A patch of exposed strands bristling with lysine and arginine, next to a proline-rich loop, asks a binder to accommodate positive charge and cover nonpolar rings within a small area. This is the site presented by the histone acetyltransferase Rv0428c-like SH3 domain-containing protein from Actinomycetes, whose sequence here may represent a single domain. The binder is a nanobody of 121 residues. All structures and effects on binding are computed by a model, and none is measured.

Target sequence: MTAPVRLLQSLPQGTRVVVRYRIGGQLTDALGDLIALDTDSCTVRTRRGDTVVPLTDVTAAKPVPPAPPRRAPRAL

Starting nanobody: QVQLVESGGGLVQAGGSLRLSCAASGFTSDDYATYWYRQAPGKEREWVAAINWKGDFIRYADSVKGRFTISRDNAKNTVYLQMNSLKPEDTAVYYCNVDEYSRDGSLKDYWGQGTQVTVSA

Numbering is sequential along each chain and follows no antibody scheme. Target residues are labelled as such; all others belong to the nanobody. In the starting model, Y35, Y37, N97 and D99 gather around target K62, while A33, W47, N52, F57 and R59 line the target loop from P63 to P66. Each mutant is built on, and compared with, the current lead, initially this design.

D99E, in CDR3, is expected to reduce affinity. D99 forms a salt bridge with target K62, whereas the glutamate mutant cannot be placed reliably on the target. Since the charge is conserved, the extra methylene may fit poorly, but no dependable structure is available to check this. The starting design is kept.

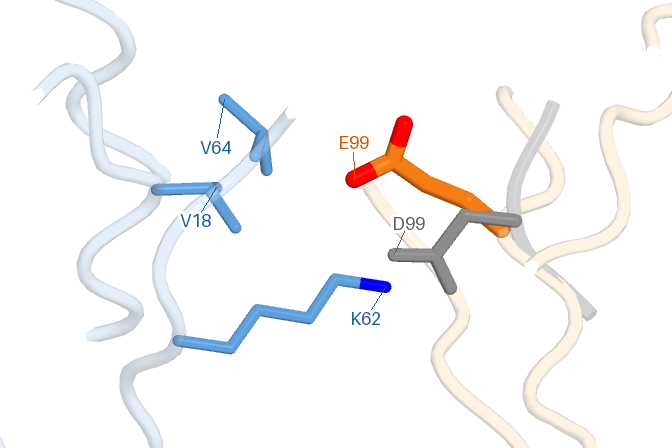
D99E near target V18, K62 and V64, with the old side chain in gray, the new one in orange and target residues in blue. In every panel, a dashed line is a polar contact in that particular model; some don't hold up in repeat predictions, and the text doesn't count them.

With D31Y+F57W, predicted affinity is higher, and this mutant becomes the current lead. In CDR1, D31 only grazes target P68, but tyrosine lies against target P68 and L76 and hydrogen bonds to the latter's backbone. In CDR2, tryptophan covers the same target stretch as phenylalanine, P63 to P66. The pose shifts, moving Y101 from target V64 to target P68. Broad aromatic faces generally suit proline rings, so either substitution could contribute.

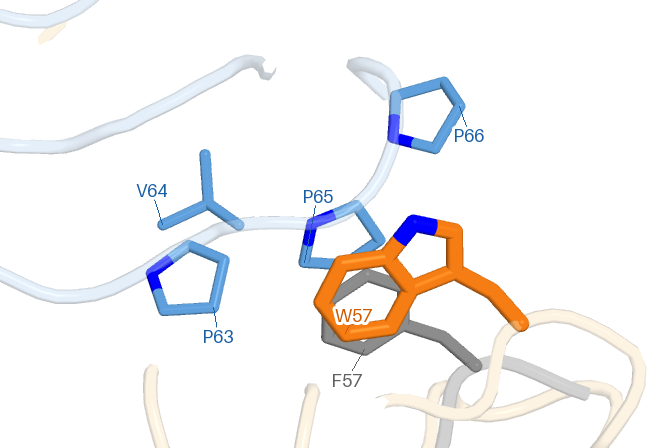
F57W beside target P63, V64, P65 and P66.

W53R+D99L+G105Y ranks higher, and all three substitutions are carried forward. CDR2 position 53 gives up a faint contact with target L76, and Y105 in CDR3 merely brushes target L31. Leucine 99 trades the aspartate's salt bridge for light contact with target V18, K62 and V64, while D109 pairs with that lysine in an altered pose. A nonpolar residue may suit the space near the valines provided another acid meets the charge, although the individual effects are unresolved.

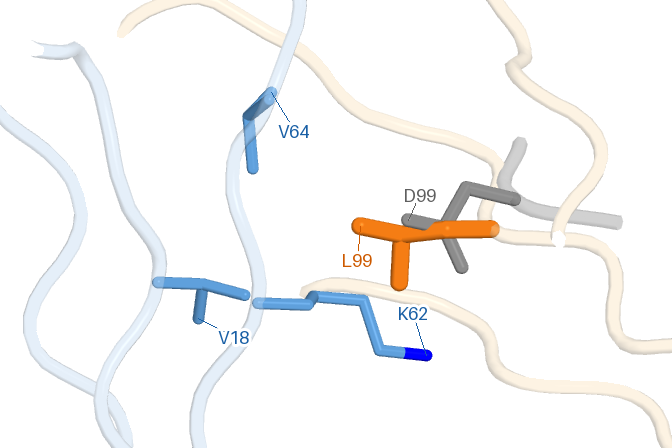
D99L with target V18, K62 and V64.

Predicted binding is weaker for W57F+R103S, which is set aside. The smaller ring no longer reaches target P66. In CDR3, R103 makes backbone-mediated hydrogen bonds with target R16 and P68 and rests against target P68 and R70, whereas serine only skims target L31. This mutant alone cannot show which loss matters.

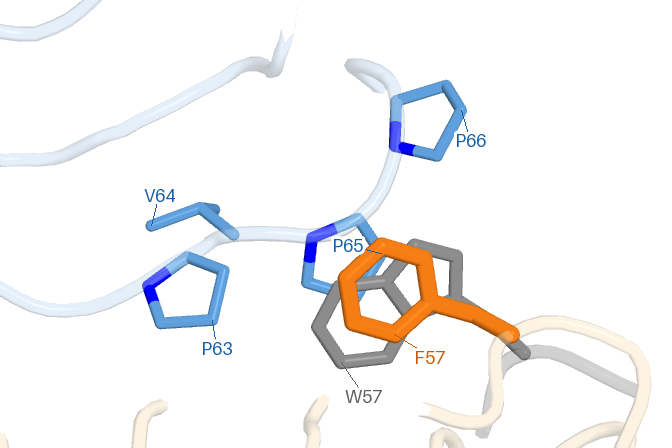
W57F alongside target P63 through P66.

The combination A33G+S102D+R103K is predicted to be harmful and is not kept. Glycine removes the CDR1 methyl group that sits on target P65. Position 102 loses its backbone hydrogen bond to target R16, and lysine holds none of the arginine's contacts. The nanobody also moves, and framework E44 parts from target T2. Lost packing and altered loop geometry are both plausible causes.

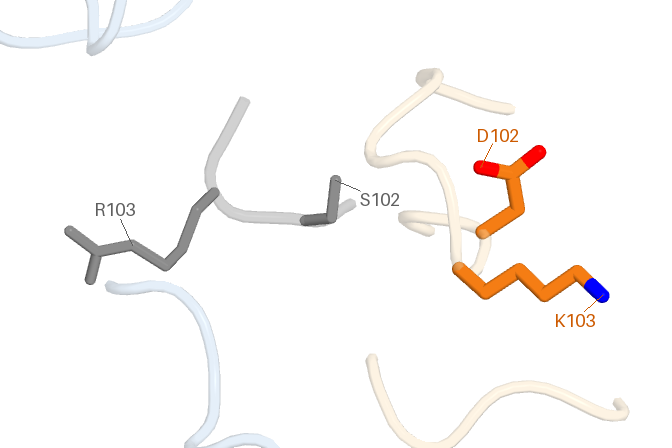
R103K and S102D, with the earlier binder superposed on the new pose and no target residue near enough to draw.

S102D alone leaves predicted affinity essentially unchanged, and serine stays. The backbone hydrogen bond to target R16 gives way to marginal contact with target R16 and L31. That bond therefore seems dispensable, and S102D by itself does not account for the preceding result.

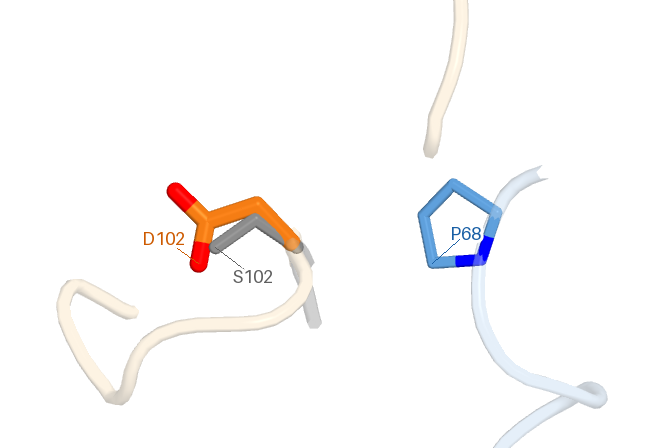
S102D with target P68.

L99P ranks far lower than the current lead and is discarded. Of leucine's light contacts, proline retains only the one with target K62. Y101 gains packing against target V18 and L31, but in the framework Y37 leaves target K62 and E44 leaves target T2 and A3. Proline restricts the backbone and lacks an amide hydrogen, so it may distort the base of CDR3 and unsettle the wider interface.

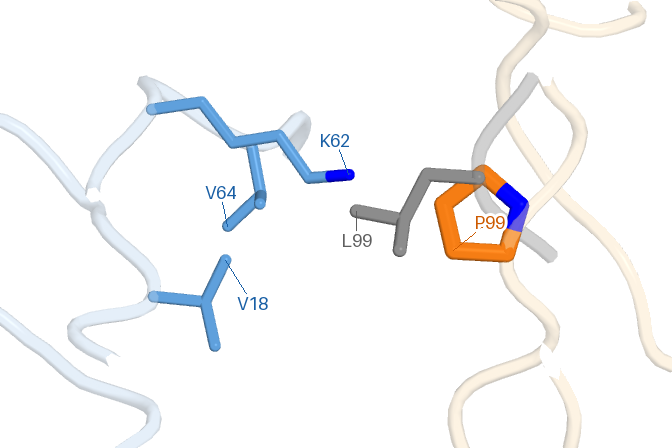
L99P near target V18, K62 and V64.

On its own, R103S is predicted to be harmless, with no gain to carry forward. Serine makes no lasting contact, so the arginine's extensive interactions appear to be worth little overall, perhaps because they bring it near the like charge of target R70. This points to W57F as the likely cause of the decline in W57F+R103S.

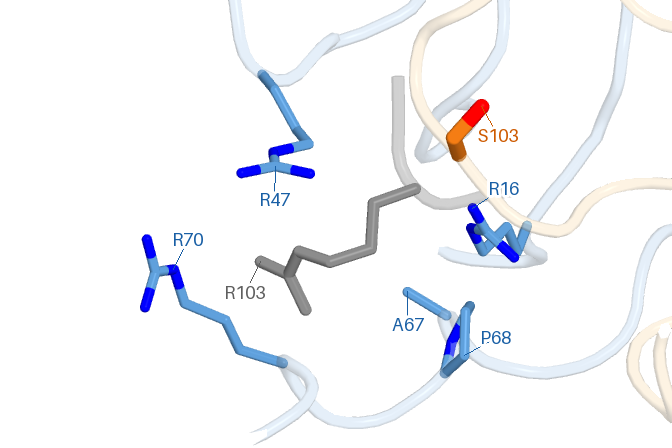
R103S with target R16, R47, A67, P68 and R70.

Y105F+L107R+D109F, all in CDR3, is expected to reduce affinity greatly and is rejected. In the current lead, Y105 and L107 touch the target only lightly, while D109 forms the salt bridge to target K62. The mutant yields no trustworthy pose. Removing an acid and adding an arginine opposite a basic surface is a plausible penalty, though no single substitution can be blamed.

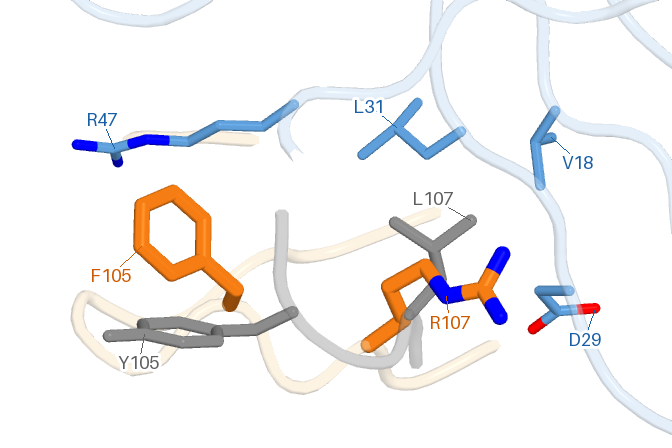
Y105F and L107R, superposed on the earlier design's pose, with target V18, D29, L31 and R47.

For L99E+D104Q, predicted affinity is lower, and the current lead stands. E99 forms a salt bridge with target K62, but D109 loses its own, Y37 comes off that lysine, and E44 leaves target A3. Glutamine 104 still lies against target R47 without the aspartate's ionic pairing. The new salt bridge thus seems only to replace an existing one, while another is forfeited.

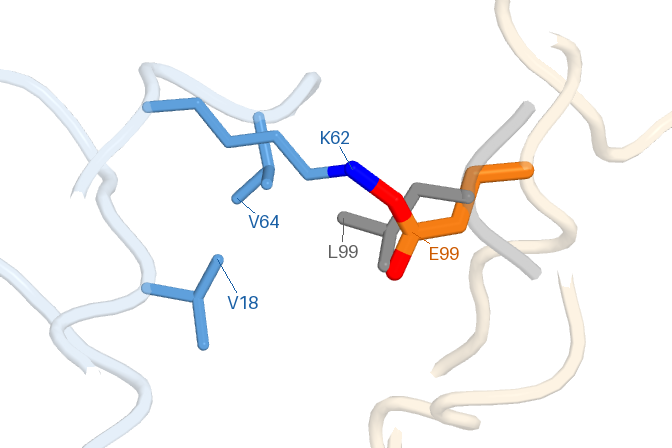
L99E beside target V18, K62 and V64.

Y101L ranks about level with the current lead and is not adopted. Tyrosine at this CDR3 position covers target V64, P65 and P68; leucine instead meets target L31, and L107 settles against target D29. Contact gained on the strands may roughly offset contact lost on the loop.

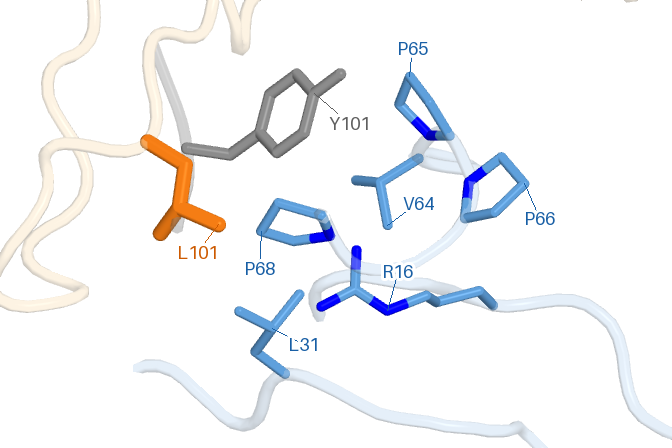
Y101L with target R16, L31, V64, P65, P66 and P68.

Y31E+L99I gives weaker predicted binding, so neither substitution is retained. Glutamate still contacts target P68, isoleucine presses more closely on target K62 than leucine does, and E44 loses target T2. These modest changes do not clearly explain the result. Either the missing aromatic face or branching close to the backbone at position 99 could be responsible.

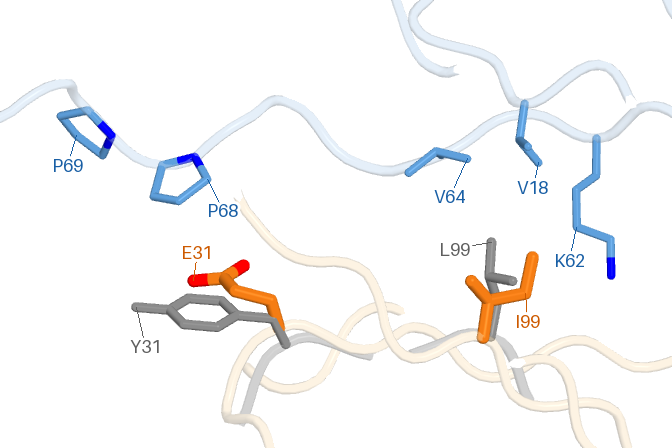
L99I and Y31E with target V18, K62, V64, P68 and P69.

The pair A33M+R103L ranks lower and is dropped. Methionine keeps alanine's contact with target P65, but the pose shifts and N52 loses that proline. Leucine 103 only grazes target R74 in place of the arginine's contacts, while Y101 and L107 pick up target L31 and D29, respectively. Because arginine proves dispensable in R103S, crowding at position 33 is a reasonable suspicion, though leucine may carry its own cost.

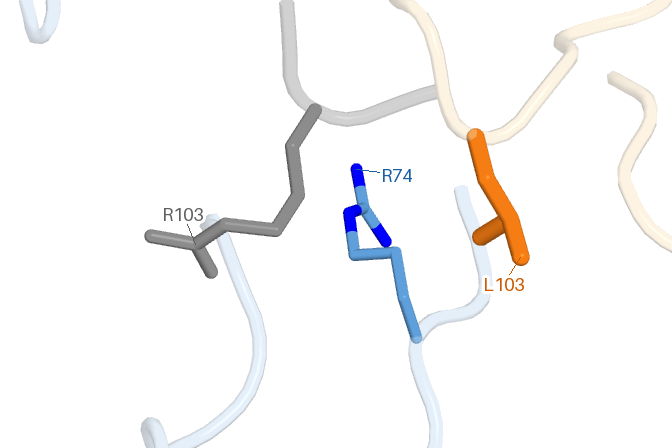
R103L near target R74, with the earlier binder superposed on the new pose.

N97R is predicted to be very harmful, and asparagine is retained. N97, at the start of CDR3, hydrogen bonds to target K62; with arginine, the model finds no convincing binding arrangement. A small hydrogen-bond acceptor has become a long cation, which probably both crowds and repels the lysine.

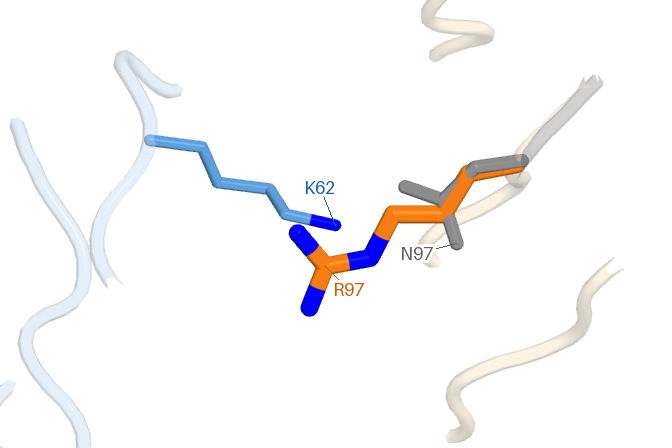
N97R and target K62, with the mutant superposed on the earlier design's pose.

Y101I is expected to enhance affinity and becomes the current lead. Like leucine, isoleucine leaves target V64, P65 and P68 for target L31. Here, however, Y31 also gains hydrogen bonds to target R16 and the backbone of target P65, along with packing on target A67. Since leucine reaches the same partner without benefit, the advantage may come from isoleucine's shape allowing CDR1 to seat better.

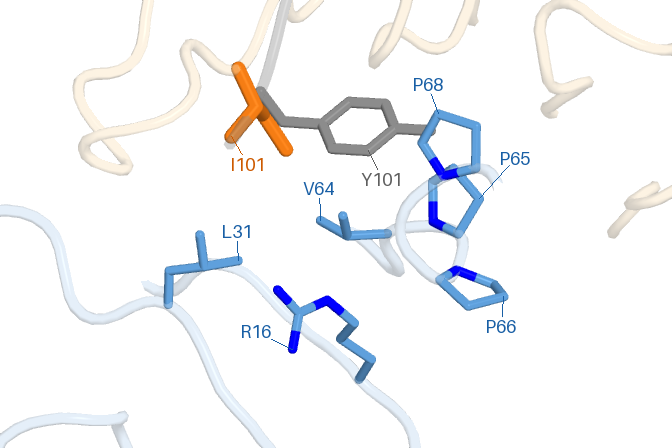
Y101I with target R16, L31, V64, P65, P66 and P68.

Predicted binding hardly changes with L107T, and leucine remains. Packing against target D29 is replaced by a hydrogen bond to the same residue. Y31 adds a hydrogen bond to the backbone of target A67, and L99 closes on target V18. The new polar contacts may do little more than repay the cost of displacing water.

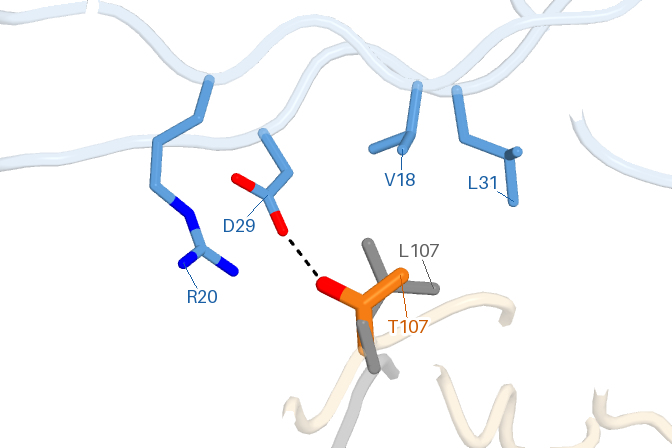
L107T near target V18, R20, D29 and L31.

R103S+L107T ranks about the same as the current lead, which is kept. R103 has no persistent target contact in this background, nor does serine, and the other changes repeat those of L107T alone. Both positions appear to tolerate a small hydroxyl side chain.

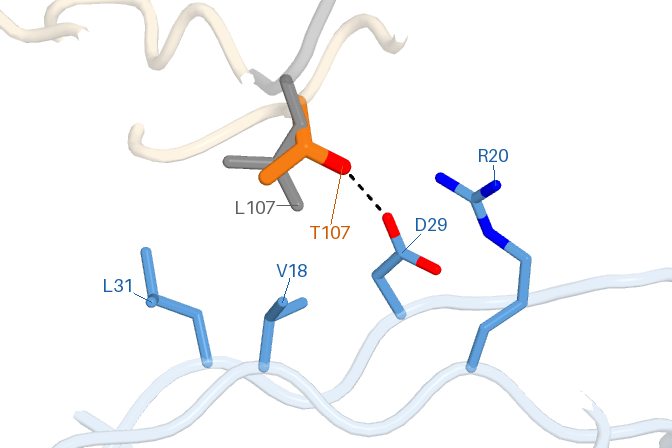
L107T in the double mutant, with target V18, R20, D29 and L31.

With Y35I+Y105N+L107Y, predicted affinity is much lower, and the mutant is discarded. Isoleucine 35 in CDR1 still touches target K62 but cannot supply tyrosine's hydrogen bond to the backbone of target P63. Position 105 keeps target L31 and loses target R47, as does the backbone of D104. L99 gains contact with target K62 while Y37 loses it. Y107 spreads over target V18, R20, D29 and K62, yet this broader coverage evidently fails to compensate.

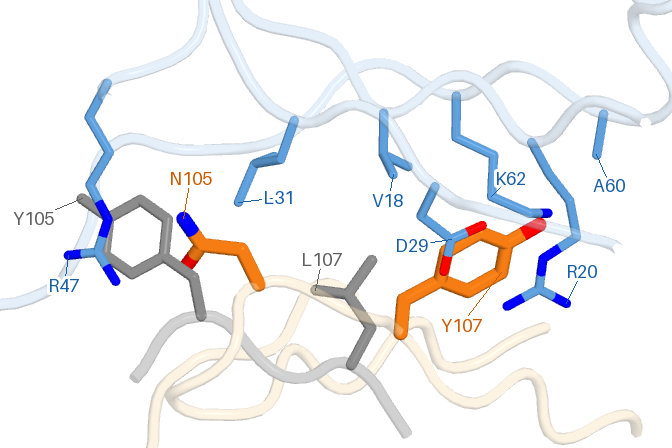
L107Y and Y105N with target V18, R20, D29, L31, R47, A60 and K62.

Y35T+Y105D is expected to reduce affinity and is not carried forward. D105 preserves packing on target L31 and R47 and adds a salt bridge to the latter. Threonine 35, however, scarcely reaches target K62 and loses the bond to target P63, and Y37 again leaves the lysine as L99 moves in. The pattern shared with the previous mutant implicates the loss of Y35, although neither isolates it.

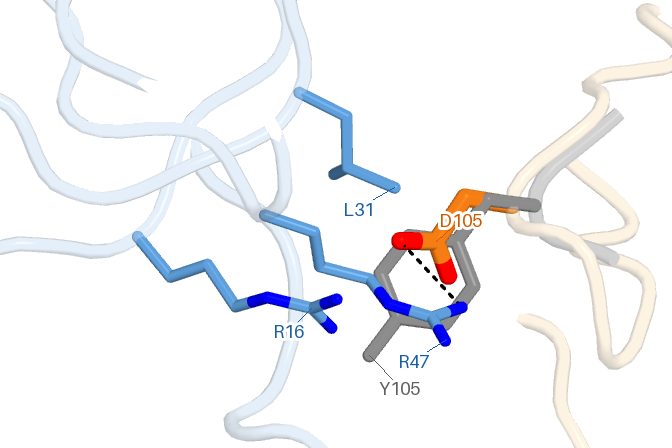
Y105D with target R16, L31 and R47.

The best design overall is the Y101I mutant, which carries D31Y+W53R+F57W+D99L+Y101I+G105Y relative to the start. It ranks far higher than the starting nanobody, and its interface is predicted with moderate confidence.

Final sequence: QVQLVESGGGLVQAGGSLRLSCAASGFTSDYYATYWYRQAPGKEREWVAAINRKGDWIRYADSVKGRFTISRDNAKNTVYLQMNSLKPEDTAVYYCNVLEISRDYSLKDYWGQGTQVTVSA

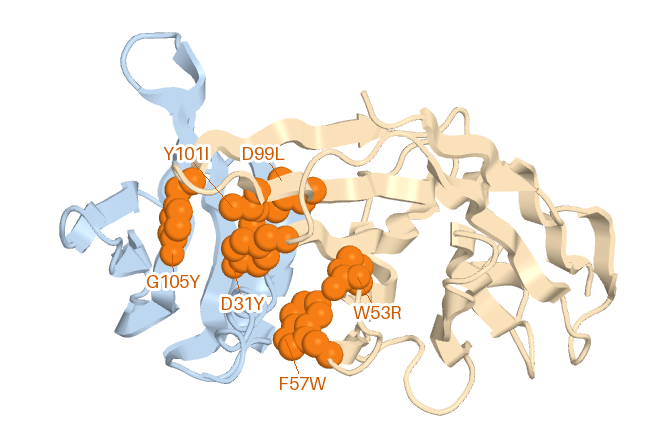
The whole final complex, with the target in pale blue, the nanobody in pale orange and side chains that differ from the start as orange spheres.

The predictions favor a binder that surrounds target K62 with tyrosines at 35 and 37, a small hydrogen-bond acceptor at 97 and an acid at 109, with leucine nearby at 99. Along the proline-rich loop they favor broad aromatics, Y31 and W57, with compact A33 and N52 against target P65. I101 and Y105 cover target L31, D104 engages target R47, and framework E44 and W47 reach the target's amino-terminal region. Positions 102, 103 and 107 tolerate aspartate, serine and threonine, respectively. The clearest things to avoid are arginine at 97 and proline or glutamate at 99. Combined substitutions also argue against removing Y35 or D109, shrinking W57 or resizing A33. Despite the target's positive charge, a new salt bridge is not predicted to pay when the existing arrangement around target K62 is disturbed.